# Side-chain swaps in a minibinder against a Phycicoccus WXG100 protein

The surface covered by the binder was a largely helical stretch of a WXG100 family type VII secretion target from an unclassified Phycicoccus. It combined aromatic, aliphatic and methionine side chains with several polar and charged ones.

Target sequence: MTARTQGMDTDEARQYARGMDSHAQGVSQMFGTLVSRVQGLGWEGSDYKSFRADMETCAPQVHAATASIEENAHVMRRQADAQDAASA

The starting design was a 94-residue minibinder that met this surface with two helices.

Starting sequence: SLSAVARQKILRGLLAALFSLLPGARIEVEVDASEFEGAEKLSPEEDLEKVAKYLRIFARLYDPGEPPEVRIDPDAGTVETDLNGNTVVVVVRN

A model of the two together, with the target as the first chain:
């Protein structure tokens, strides 16, 4: 723990960025599982077909959200690297 | 049946609860009775059951072995379920 700052230190920032990446990967895996399950189920009726279409329609939005989380983690790590370089 | 707009609102709320970094959230989704399709007007109870049916489909996909319970509160006009330590509450308004 550093003695000097009111903000997050660079080691904490990197730990947080790793957590963000792990979360984004977990979201992608869970969403893929849900899509696979809905495609593999033999449920009948218009409500099932509508739900399947809804899930498939959300896929680009889920992908964009996980990509945004990963980009924010990347930015946070670059900021930590820049701060360390400035302090060296 | 639920309109595409209503279904998208509900599904985004379900996914937000599922993908939340933190537990303990209550995620409210508002749908209007006007977002239910069909020429005939459904009763408030029928509206709630349509929402509950949609939530039960998601619940079975989420945990096929022990799907989360979907709870209708007719007095509050809500349908809710618990996902990943969070609660999704669909509020049906007139």

All structures and binding outcomes here were model predictions, and experiments might show something different. Each trial was made on the best design so far, called the current lead, and compared with it.

## The two helices around target F51 and D54

In trial 1, F58Y was predicted to make a worse binder. Both rings lay against target L34 and F51 from the second helix, so the contacts did not explain the loss. The added hydroxyl may have been costly to bury among nonpolar neighbours.

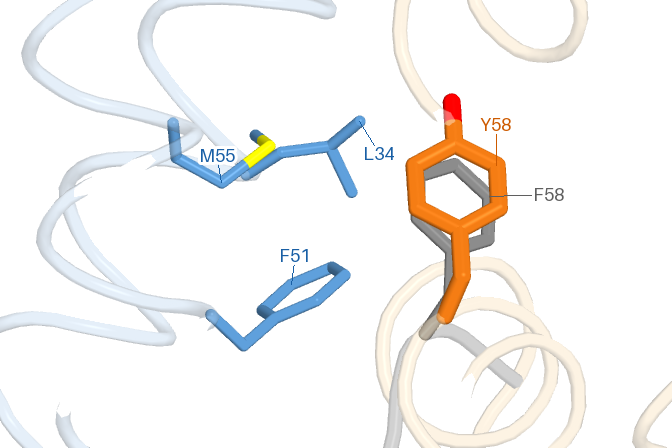
F58Y beside target L34, F51 and M55, with the old side chain in gray, the new one in orange and target residues in blue. Only one of the repeated predictions is pictured each time, with dashes for its possible hydrogen bonds; the discussion ignores those that don't recur across predictions.

After L11Q+R60V in trial 2, predicted binding was reduced. Binder L11, on the first helix, had touched target D54, M55 and C58, whereas glutamine kept only D54. On the second helix, valine lost the arginine's contact with target W43. Either loss could have mattered.

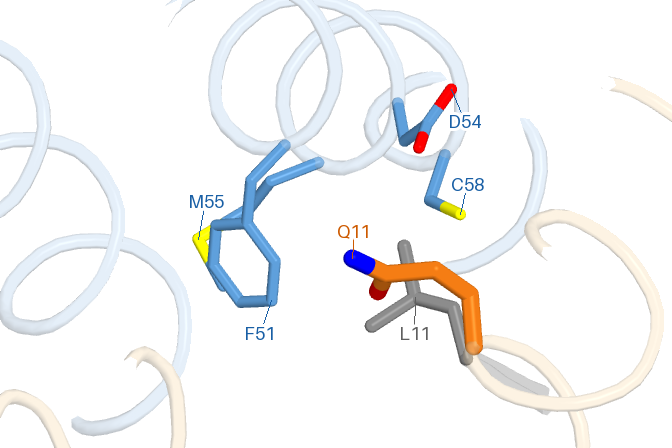
L11Q with target F51, D54, M55 and C58.

Against the current lead, Y54G in trial 3 was computed to be worse. The tyrosine had rested on target F51 and hydrogen-bonded to target D54, and glycine could do neither. Contacts elsewhere with target M30 and D47 also went, perhaps because glycine loosened the second helix.

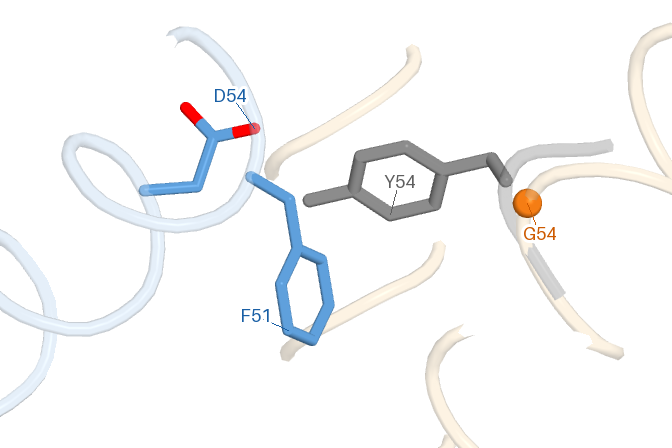
Y54G with target F51 and D54.

Trial 4 set Q8H against the current lead, and the prediction was a tie. Glutamine had only grazed the target from the first helix, while histidine leaned on target D54 and hydrogen-bonded to it. That bond may merely have replaced one to water. The starting design remained the current lead.

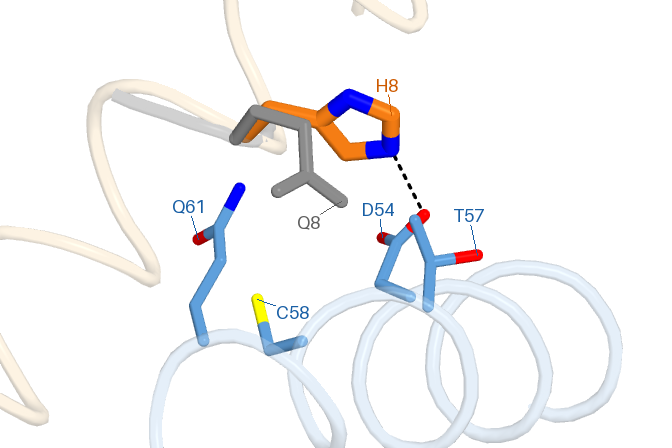
Q8H with target D54, T57, C58 and Q61.

## The ends of the site, near target H23, R37 and Y48

In trial 5, S20R+I57W helped predicted binding and was carried forward. Binder loop position 20 only brushed target H23 before and after. On the second helix, tryptophan kept the isoleucine's contacts with target D47 and F51 and exchanged W43 for Y48, while binder F58 and L61 both reached target M55. A few contacts elsewhere lapsed. A broad ring among the target's aromatics was a plausible source of the gain, but neither swap was tried alone.

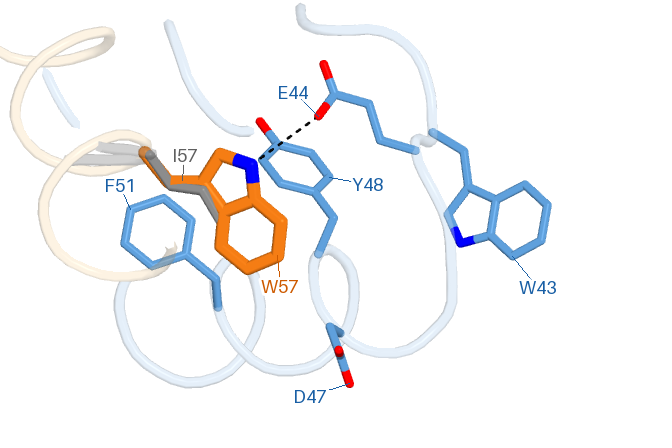
I57W with target W43, E44, D47, Y48 and F51.

F19S+W57G, in trial 6, gave what was expected to be a worse binder. At the end of the first helix, serine kept the backbone hydrogen bond to target H23 but lost the ring's contacts with V27 and V62. Glycine gave up nearly all the tryptophan's packing against target D47, Y48 and F51. Removing nonpolar surface at both ends probably accounted for the decline.

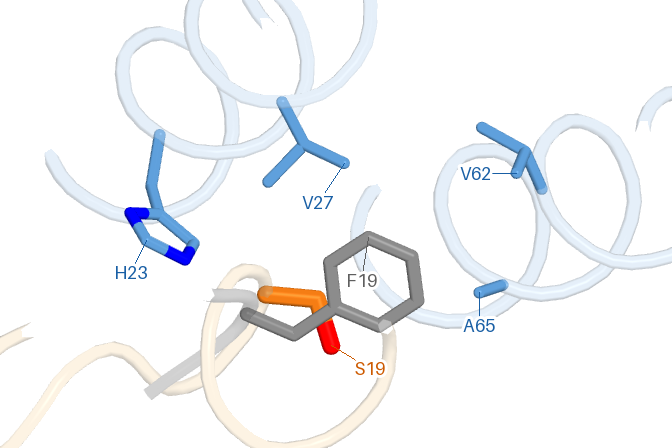
F19S with target H23, V27, V62 and A65.

Modelled binding after L11F+L61E in trial 7 was sharply reduced. Binder L11 had met target D54, M55 and C58, and binder L61, on the second helix, had met target R37, V38, F51 and M55. The variant could not be placed reliably, so its contacts were unknown. Crowding by the ring and burial of the charge were both possible causes.

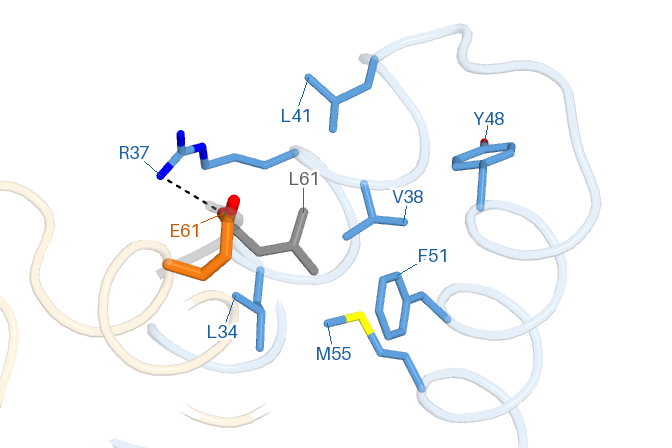
L61E with target L34, R37, V38, L41, Y48, F51 and M55.

Compared with the current lead, R20L+L61Y in trial 8 was predicted to be far worse. Binder position 20 still scarcely reached target H23. Tyrosine retained target R37, V38 and F51, but binder positions 58 and 61 both lost target M55, and binder W57 lost target D47. With new contacts appearing at target A65 and M30, these shifts hardly explained so large a drop. A poorly accommodated hydroxyl was one possibility.

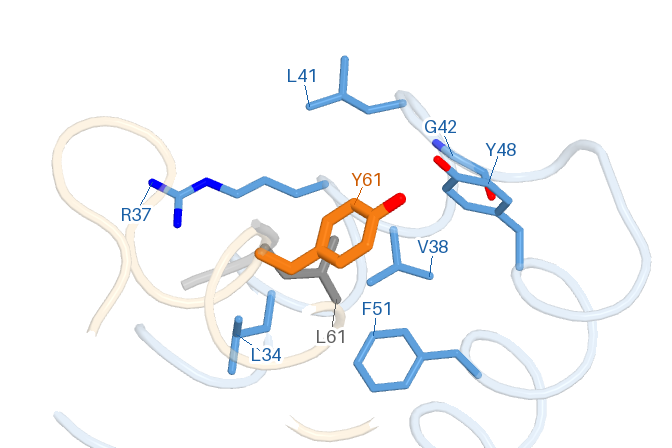
L61Y with target L34, R37, V38, L41, Y48 and F51.

## The first helix along target D54, C58 and V62

In trial 9, R7Y+L11I left the predicted advantage with the current lead. Tyrosine removed binder R7's salt bridge to target D54, and isoleucine kept target D54 and M55 but no longer reached C58. The lost charge pair, the altered branching or both may have been responsible.

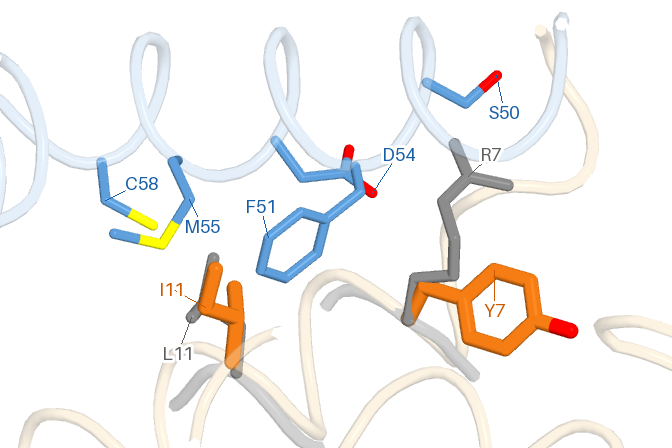
R7Y+L11I with target S50, F51, D54, M55 and C58.

For this binder, L15Y+F19P in trial 10 greatly hindered modelled binding. Binder position 15 shifted from target F31 and C58 to C58 and V62. Proline touched target H23 and V27 but lost V62 and the backbone hydrogen bond to H23. Proline may have distorted the helix end, and tyrosine may have been too bulky or polar for the leucine's place.

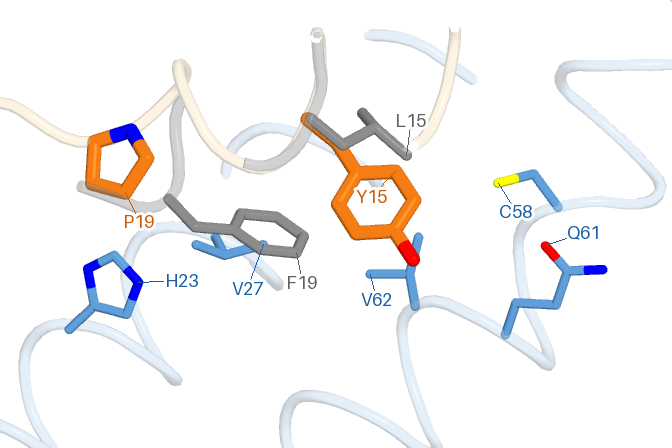
L15Y+F19P with target H23, V27, C58, Q61 and V62, the old binder overlaid on the new pose.

## The second helix between target R37 and F51

L61F, in trial 11, was predicted to make a better binder and became the current lead. Phenylalanine kept the backbone hydrogen bond to target R37 and the packing against R37, V38 and F51, and gave up M55 while adding L34, L41 and Y48. Several first-helix contacts shifted too. Since this swap came alone, the gain was its own, probably because the ring filled the nonpolar pocket more fully.

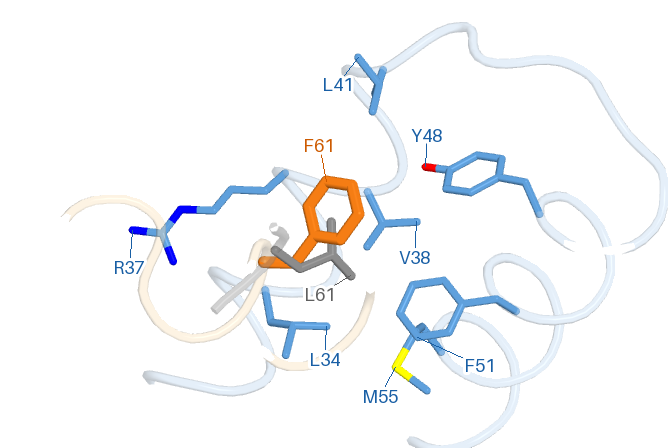
L61F with target L34, R37, V38, L41, Y48, F51 and M55.

After W57T+Y62L in trial 12, computed binding fell steeply. Binder W57 had spanned target W43, D47, Y48 and F51, of which threonine kept only F51. Leucine lost binder Y62's contact with target M30, and two first-helix hydrogen bonds disappeared. The smaller side chains probably seated the second helix less well, though their shares could not be separated.

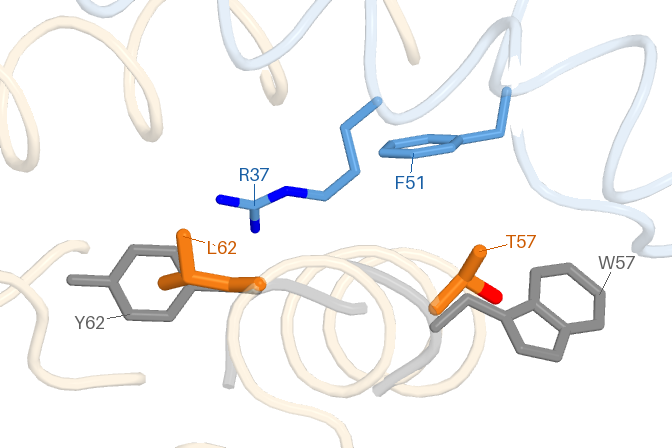
W57T+Y62L with target R37 and F51, the old binder overlaid on the new pose.

Relative to the current lead, F61K in trial 13 was predicted to be far worse. No dependable bound structure emerged. The phenylalanine's surroundings suggested a reason: lysine would have put a positive charge into a mostly nonpolar pocket, next to the target's own positive R37.

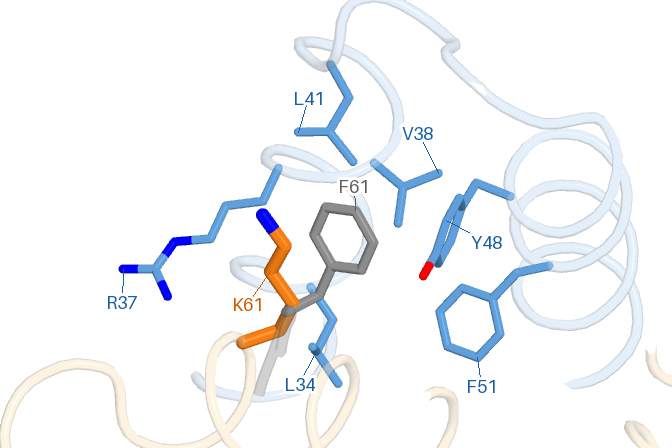
F61K with target L34, R37, V38, L41, Y48 and F51.

## The first helix near target Q61 and A65

Trial 14 compared R12Q+F19L with the current lead, and the predicted advantage went to the variant, which was carried forward. Glutamine hydrogen-bonded to target Q61, which arginine had hardly reached. Binder F19 had by then lain against target A24, V27, V62, A65, T66 and I69. Leucine kept only A65, but restored the backbone hydrogen bond to target H23 that had lapsed in trial 11. Better polar contacts may have outweighed the lost packing, although neither swap was isolated.

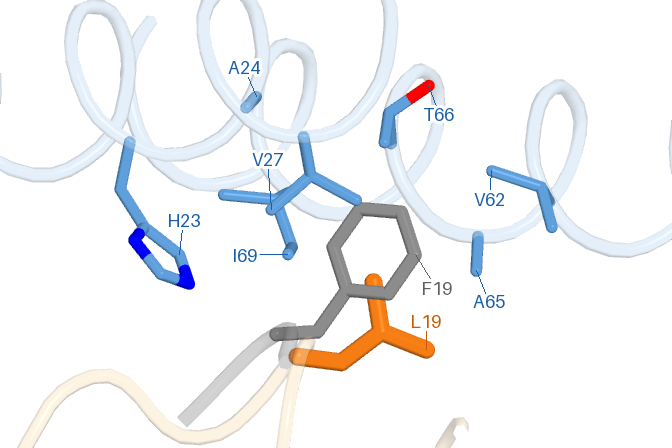
F19L with target H23, A24, V27, V62, A65, T66 and I69.

## The centre, at target L34, F51 and M55

F58M, in trial 15, was modelled as a worse binder. Methionine kept target F51 and M55 but lost L34, and binder F61 lost target Y48. A flexible chain apparently filled this space less well than a rigid, wholly nonpolar ring.

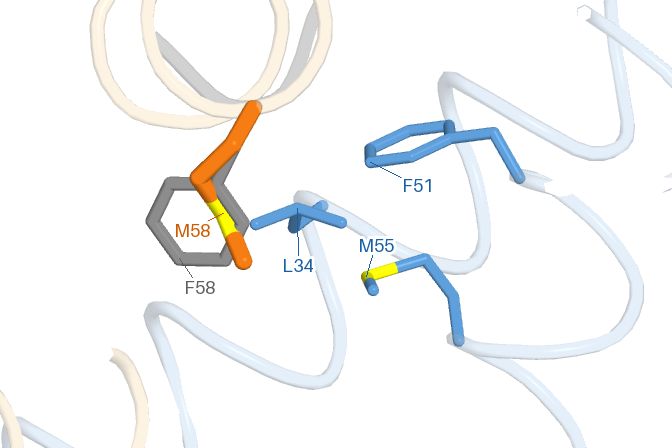
F58M with target L34, F51 and M55.

In trial 16, W57Y+F58V severely hindered predicted binding. Tyrosine held target Y48 and F51 but lost D47, while valine touched only target F51. Shrinking adjacent side chains probably left the centre underpacked, and valine's low helix propensity may have added to the cost.

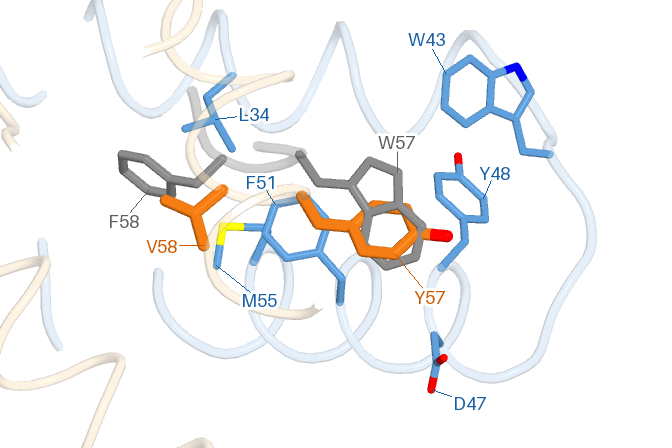
W57Y+F58V with target L34, W43, D47, Y48, F51 and M55.

## The whole interface

The best design came from trial 14 and carried R12Q+F19L+S20R+I57W+L61F. It was predicted to bind far better than the start, with a confidently modelled interface.

Final sequence: SLSAVARQKILQGLLAALLRLLPGARIEVEVDASEFEGAEKLSPEEDLEKVAKYLRWFARFYDPGEPPEVRIDPDAGTVETDLNGNTVVVVVRN

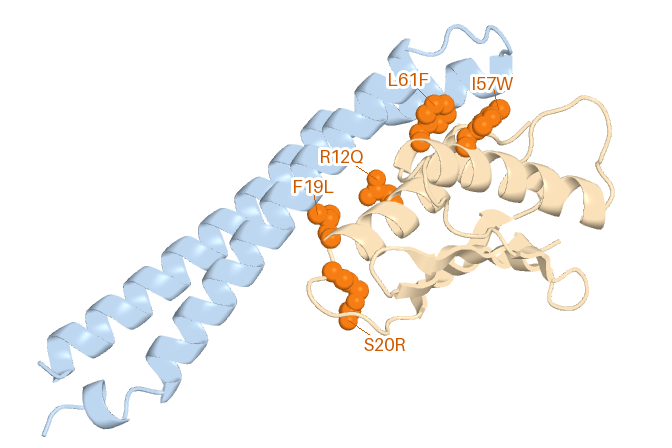
The final complex, with the target in pale blue, the binder in pale orange and side chains that differ from the start as orange spheres.

The predictions favored an aromatic face on the binder's second helix, gathered around target F51. Binder Y54 added a hydrogen bond to target D54, W57 reached target Y48, F58 spanned target L34 and M55, and F61 filled the pocket by target V38 and L41. Single swaps supported the choices at 54, 58 and 61, whereas support for W57 came only from pairs.

On the first helix, also on paired evidence, they favored leucines at binder positions 11, 15 and 19, with R7 forming a salt bridge to target D54 and Q12 a hydrogen bond to target Q61. The binder's backbone at positions 18 to 20 hydrogen-bonded to target H23.

The predictions disfavored charge at binder position 61, a ring hydroxyl at 58 and possibly at 61, and smaller side chains on the aromatic face. Pairs that replaced binder L11 or L15, or put serine or proline at 19, also lowered predicted binding.